# Fitting a nanobody to a charged helical surface of a ProQ/FinO protein

A surface that mixes charged and nonpolar side chains poses two problems at once. A binder must cover the nonpolar groups closely, and it must offer polar partners to the charges that it screens from water. Our target, a ProQ/FinO family protein from the Rhizobium/Agrobacterium group, presents such a surface, built mostly from helices.

Target sequence: MTKPWTVSRGPIVAADIDIHKAEAINALLVRPIGILPGKLGDHIRPFAIGLFEEIRALLKPDVGVTTLRRTVAAFVHSRRYYFASAQPDSFRHDIDGRQLEPVSDDDRVTAQNRFLTVEQ

Starting nanobody: QVQLQESGGGLVQAGGSLRLSCTTSGLISIINAISWFRQAPGEEREFVGAIRWGGSRTDYADSVKGRFTISRDNAKNTFYLQMNSLKTEDTAVYYCAADLVGFSRRADDYDYWGQGTQVTVSS

Folding the sequences together gives this model.
Amino acid sequence: MTKPWTVSRGPIVAADIDIHKAEAINALLVRPIGILPGKLGDHIRPFAIGLFEEIRALLKPDVGVTTLRRTVAAFVHSRRYYFASAQPDSFRHDIDGRQLEPVSDDDRVTAQNRFLTVEQ
Amino acid sequence: QVQLQESGGGLVQAGGSLRLSCTTSGLISIINAISWFRQAPGEEREFVGAIRWGGSRTDYADSVKGRFTISRDNAKNTFYLQMNSLKTEDTAVYYCAADLVGFSRRADDYDYWGQGTQVTVSS
Repeated sequence: MTKPWTVSRGPIVAADIDIHKAEAINALLVRPIGILPGKLGDHIRPFAIGLFEEIRALLKPDVGVTTLRRTVAAFVHSRRYYFASAQPDSFRHDIDGRQLEPVSDDDRVTAQNRFLTVEQ
Repeated sequence: QVQLQESGGGLVQAGGSLRLSCTTSGLISIINAISWFRQAPGEEREFVGAIRWGGSRTDYADSVKGRFTISRDNAKNTFYLQMNSLKTEDTAVYYCAADLVGFSRRADDYDYWGQGTQVTVSS
């Protein structure tokens, strides 16, 4: 039985690898999006449910959706993304990086379990 | 690397009920949502409903809202489609599918698919 974590590690800072994954996403878009970390000190901000559809709408005309899906997957299936999502005080964010609703208890537990089992 | 398998299809009279199952295996840690689609002969696949992997958030097509319910077995990697008040127009092959990055109604956004299970609703 998995209990949700109750002690926050605070905001989770993106590492270089997370910033590179975010840059790869932005490179496919007609403009960068504010939710993604772009520089040292930026946080990993969990995506709102359904955010992919908004990101897809910004895809450059000559880039395939499969490429975008693969590139976004690399960012959202990372250990730090799951760690950020699993924090007891985690929030979802809109495409501009503005805070929305809390990550639900069910999604926090899912993220926690994935963090504990993902080896990379 | 995700495998999906549907079961529970069959023949049922209009007004009846069926429960379909979708069992997930393989690299399930990358699944964001499981959905059900259906396809009648000569038609494109139609969104039926979706559920987030870890949560209670569901989405249903208007044509099935109030009649169909998607749920998950907490102890297992199995998702259910409970279909009530079935109509002849519900006759189709039903597919479960996995969306790795979103919570989409679009078939094109689903990366892995089951083989399908036939549901036939007779009058």

Residues are numbered sequentially along each chain, not by an antibody scheme. All structures and binding outcomes here are computed predictions rather than measurements.

At the start, the nanobody's CDR1 backbone hydrogen-bonds to target H77, Y82 and R114. CDR2 meets target I49, D107 and R114, while CDR3 covers a nonpolar patch and forms salt bridges with target R56 and R69. Each trial makes one swap in the reference, the best design so far.

## Trial 1: W53A

W53A sends predicted binding downward. In CDR2, W53 lies against target R114, which alanine scarcely reaches, and the backbone hydrogen bond from binder I28 to R114 also disappears. A broad ring probably supports the arginine in a way that a methyl group cannot. The starting design remains the reference.

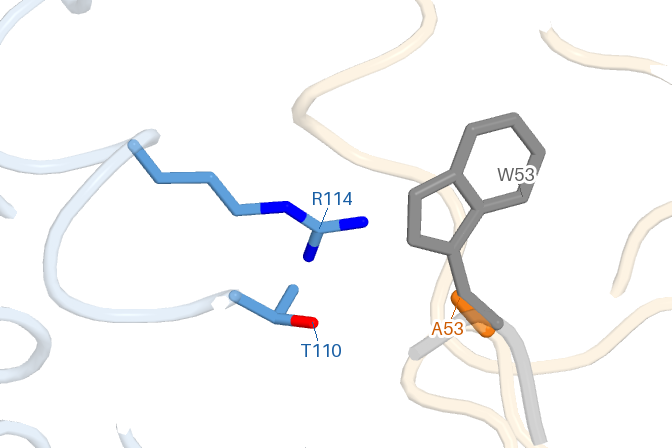
W53A beside target T110 and R114, with the old side chain in gray, the new one in orange and target residues in blue. In every panel, a dashed line is a polar contact in that particular model; the discussion ignores those that don't recur across predictions.

## Trial 2: G54S

With G54S, computed binding comes out stronger than for the reference. This CDR2 glycine only grazes target D106, D107 and T110, whereas serine rests against both aspartates and hydrogen-bonds to D107. A small hydroxyl donor appears to suit this acidic spot, even though binder S29 loses its packing against target R114. The variant becomes the reference.

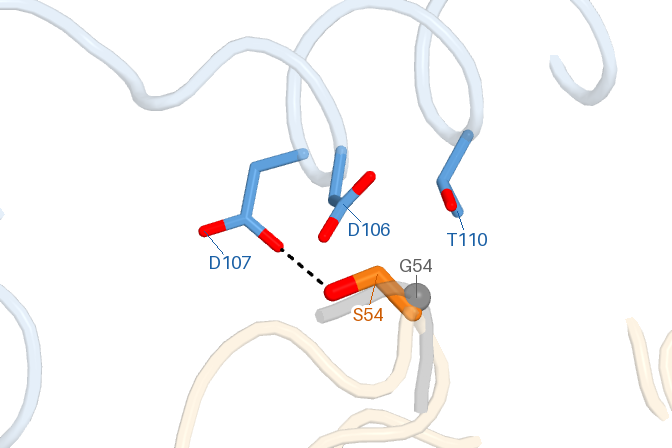
G54S with target D106, D107 and T110.

## Trial 3: I28V

The I28V mutant is expected to bind about as well as the reference. In CDR1, the backbone hydrogen bond from I28 to target R114 gives way to a glancing contact, which suggests that this bond alone contributes little. The swap is not kept.

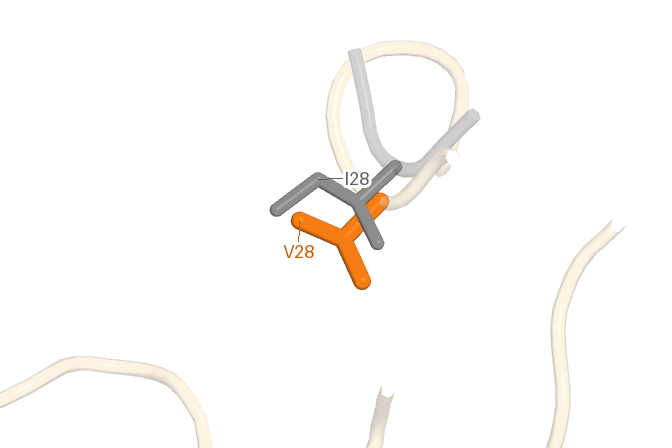
I28V, with no target residue near enough to draw.

## Trial 4: D99G

Against the target, D99G makes for a far worse predicted binder. D99 in CDR3 forms a salt bridge with target R69. Glycine removes the charge and may also loosen the loop, but the variant cannot be placed reliably on the target, so its contacts are unknown. D99 stays.

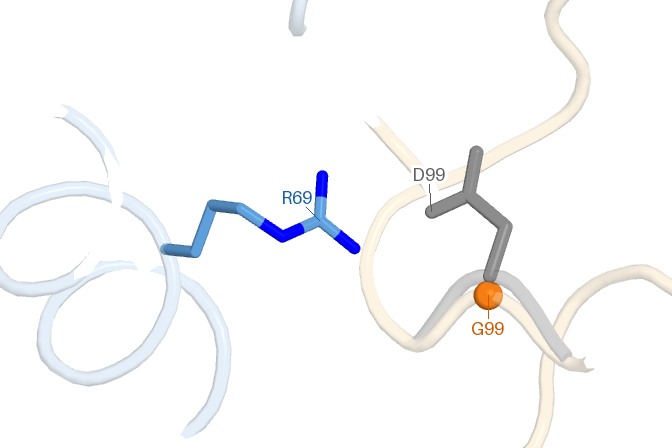
D99G laid onto the earlier design's pose, with target R69.

## Trial 5: S56Q

The modelled interaction of the S56Q variant loses strength against the reference. S56 in CDR2 hydrogen-bonds to target D107, while glutamine lies against target S104 instead. The longer side chain seems to carry its polar end away from the aspartate. S56 is retained.

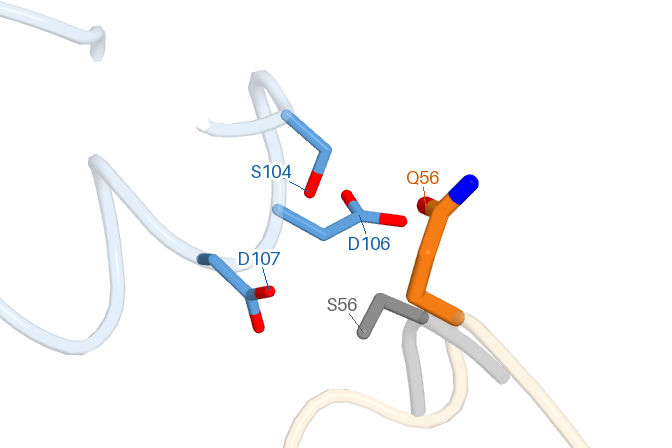
S56Q with target S104, D106 and D107.

## Trial 6: W53E

The W53E variant's predicted affinity decreases. In the current reference, W53 only brushes target T110 and R114. Glutamate gains a salt bridge to R114, while binder I28 loses its backbone bond to that residue. Charged groups give up favorable hydration when they pair, which may be why the bridge fails to compensate for the ring. The reference stands.

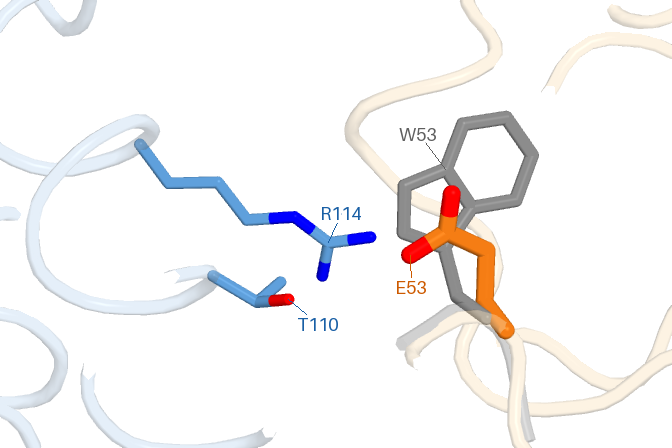
W53E with target T110 and R114.

## Trial 7: D99Y

For D99Y, the direction of predicted binding is steeply downward. Tyrosine cannot reproduce the aspartate's salt bridge to target R69, and no dependable bound arrangement emerges. Since a tiny and a bulky neutral residue fare alike, the lost carboxylate is the likely common cause. D99 is kept.

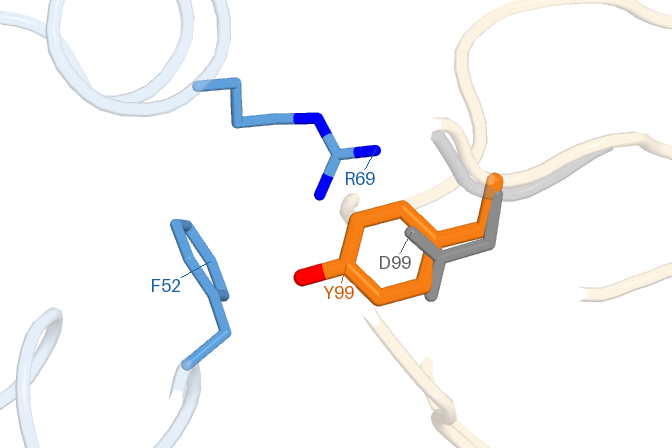
D99Y laid onto the earlier design's pose, with target F52 and R69.

## Trial 8: S54R

With S54R, modelled binding comes out far weaker than for the reference. Serine fits against target D106 and D107 and hydrogen-bonds to the latter, whereas the arginine variant has no trustworthy placement. Its charge complements the aspartates, so the probable difficulty is too much bulk for the space. S54 stays.

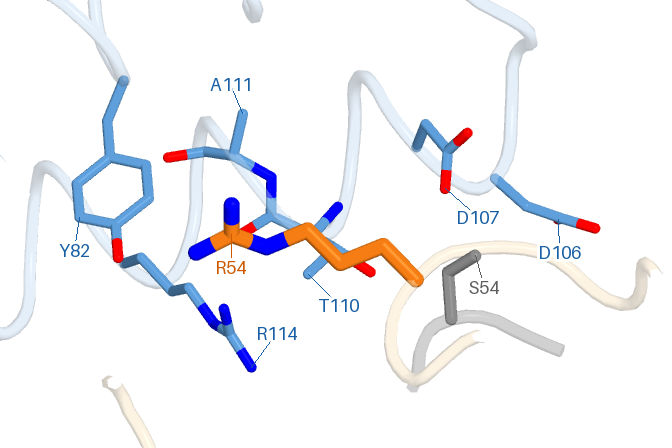
S54R laid onto the earlier design's pose, with target Y82, D106, D107, T110, A111 and R114.

## Trial 9: V101M

The V101M mutant is predicted to bind far less avidly than the reference. V101 in CDR3 nestles among target F52, R69, V72 and A73, and methionine touches the same residues. Elsewhere, target R114 gains a hydrogen bond from binder N32 and loses the one to binder I28.

These contacts do not explain so large a loss. Possibly the patch fits a compact, branched side chain, and a longer one displaces the binder. V101 is retained.

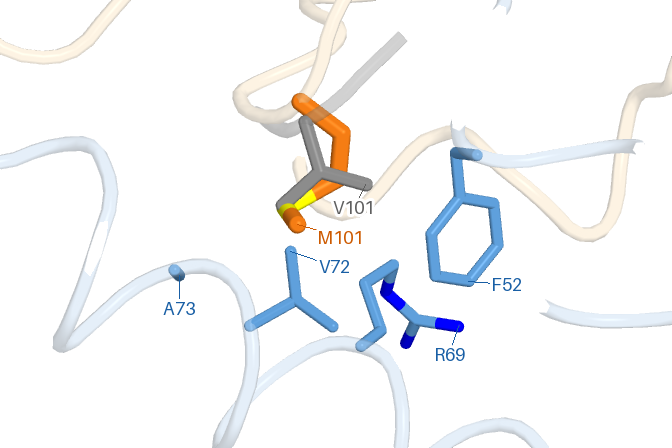
V101M with target F52, R69, V72 and A73.

## Trial 10: L100F

L100F makes for an essentially unchanged binder in the prediction. This CDR3 position hydrogen-bonds to target H77 through its backbone, which phenylalanine supplies just as leucine does. The ring adds no steady contact, and the reference stands.

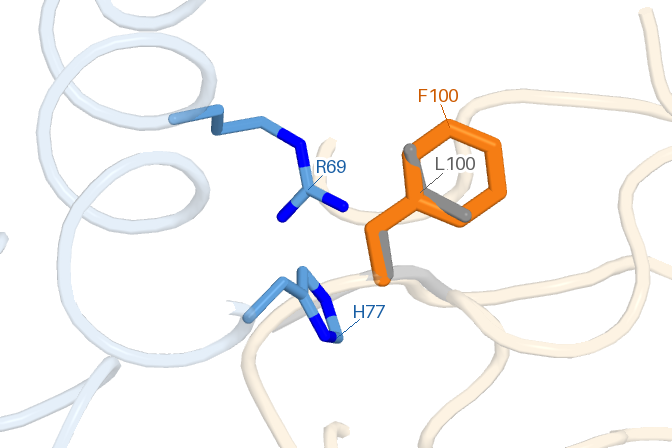
L100F with target R69 and H77.

## Trial 11: W53Y

The computed interaction of the W53Y variant keeps roughly the strength of the reference. Tryptophan lightly touches target T110 and R114, and tyrosine keeps a light touch on R114. Set beside the alanine and glutamate results, this suggests that an aromatic ring is useful here despite its modest contact. The swap is not adopted.

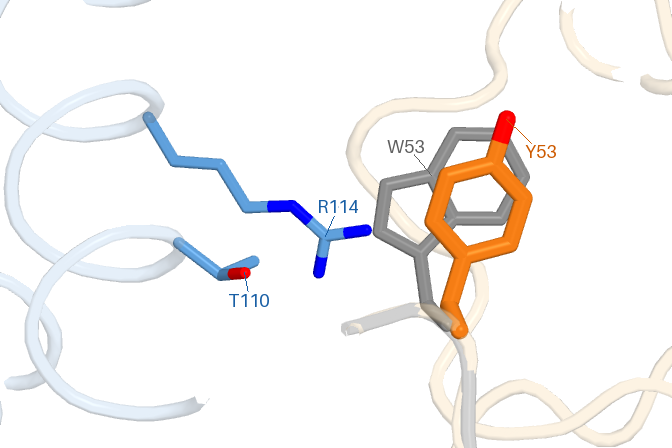
W53Y with target T110 and R114.

## Trial 12: S56N

The S56N variant's predicted affinity falls. Asparagine leans on target D106 and gives up the serine's hydrogen bond to target D107, while binder S54 also stops packing against D107. Both amides tried here lose that bond, so the geometry of the donor probably matters more than polarity alone. S56 stays.

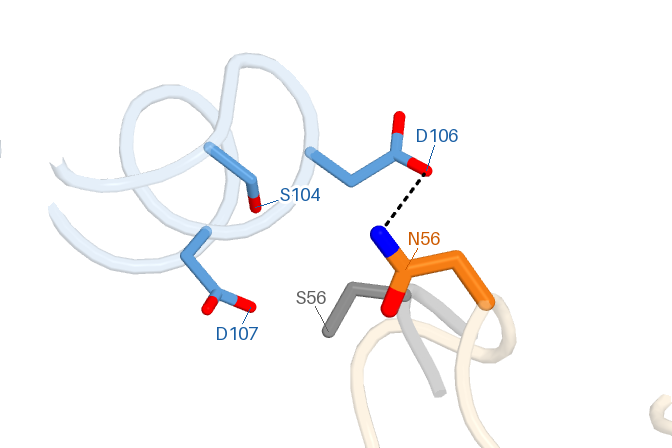
S56N with target S104, D106 and D107.

## Trial 13: L100R

L100R sends predicted binding upward. Arginine preserves the backbone bond to target H77 and adds packing against target A73, although it brings a positive charge near target R70. Its long, flexible stem may provide contact that leucine and phenylalanine miss, while water softens the repulsion at its tip. The reference now carries G54S/L100R.

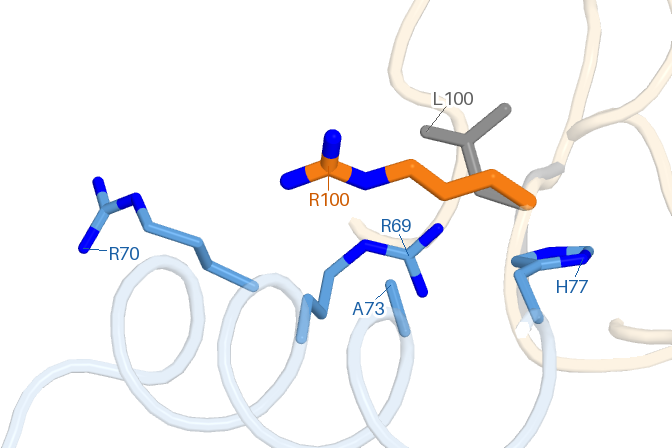
L100R with target R69, R70, A73 and H77.

## Trial 14: I28V

With I28V in this background, computed binding comes out about equal to the reference. This time valine preserves the backbone bond to target R114. The swap is thus neutral whether or not the bond survives, and isoleucine's extra carbon appears dispensable. The reference keeps I28.

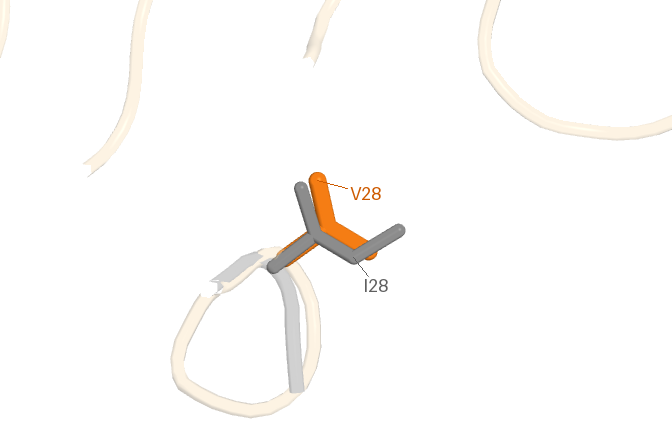
I28V, with no target residue close enough to be shown.

## Trial 15: S29H

The S29H mutant is expected to bind much as the reference does. Histidine keeps this CDR1 position's backbone bonds to target Y82 and R114 and adds packing against R114. The extra contact brings no evident benefit, so the main chain probably does the work. The swap is not carried forward.

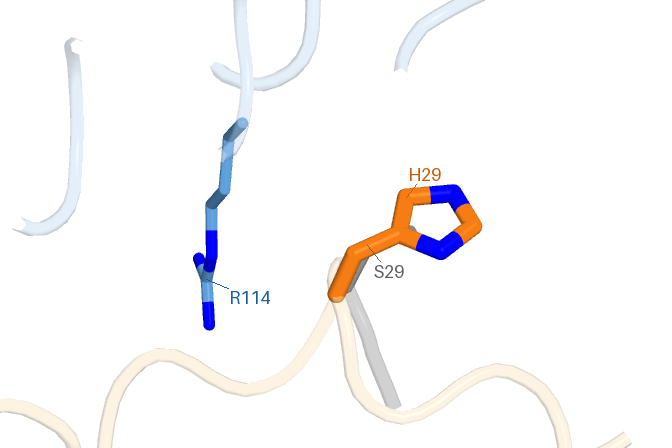
S29H with target R114.

## Trial 16: Y110Q

Against the target, Y110Q makes for a better predicted binder. Neither tyrosine nor glutamine at this CDR3 position makes lasting contact with the target, but nearby binder D108 gains a salt bridge to target R56. The effect is plausibly indirect, with glutamine letting the loop present that aspartate more favorably. The variant becomes the reference.

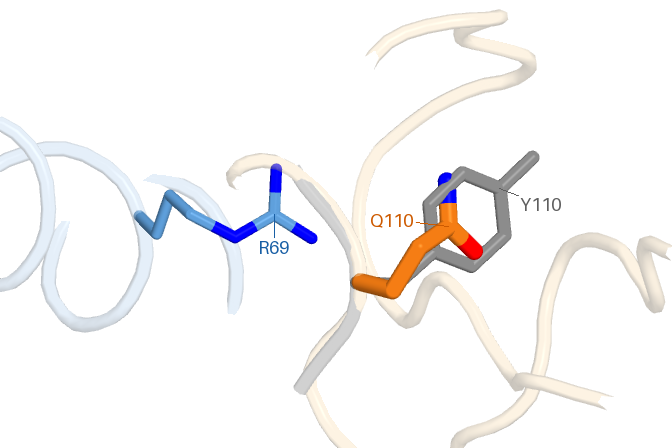
Y110Q with target R69.

## The G54S/L100R/Y110Q design

The best design overall is G54S/L100R/Y110Q. It is predicted to bind far better than the starting nanobody, and its interface is modelled with confidence.

Final sequence: QVQLQESGGGLVQAGGSLRLSCTTSGLISIINAISWFRQAPGEEREFVGAIRWSGSRTDYADSVKGRFTISRDNAKNTFYLQMNSLKTEDTAVYYCAADRVGFSRRADDQDYWGQGTQVTVSS

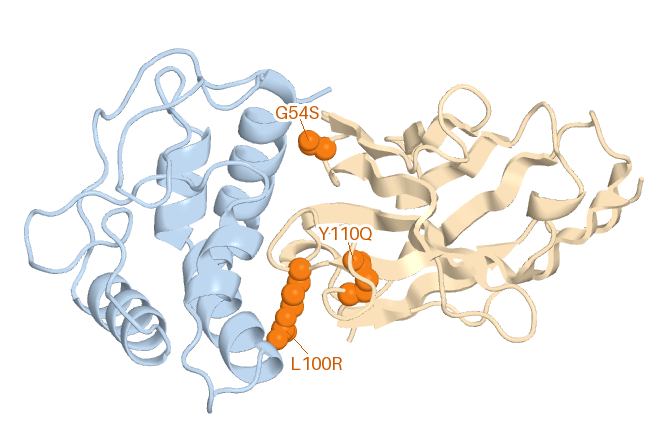
The final complex, with the target in pale blue, the binder in pale orange and the side chains changed by G54S/L100R/Y110Q as orange spheres.

## What this target wants from a binder

The predictions favor a CDR3 that combines carboxylates with a compact nonpolar anchor. Binder D99, D109 and D111 pair with target R69, and binder D108 and D109 with target R56, although only D99 is tested directly. Binder V101 fills the patch around target F52, V72 and A73. Arginine is favored at binder position 100, and glutamine at 110 appears to help without steady contact.

In CDR2, the predictions favor small hydroxyl side chains at 54 and 56 to meet target D107, and an aromatic ring at 53. Binder R52 also pairs with D107 and joins binder R57 and F103 in covering target I49, but no swap tests these contacts. CDR1 binds largely through its backbone and tolerates the swaps tried at 28 and 29.

The changes most strongly disfavored in the binder are removing the charge at 99, placing a bulky arginine at 54 and lengthening V101 to methionine. Amides at 56 and loss of the ring at 53 are also predicted to weaken binding, even when the replacement offers a new contact or a complementary charge.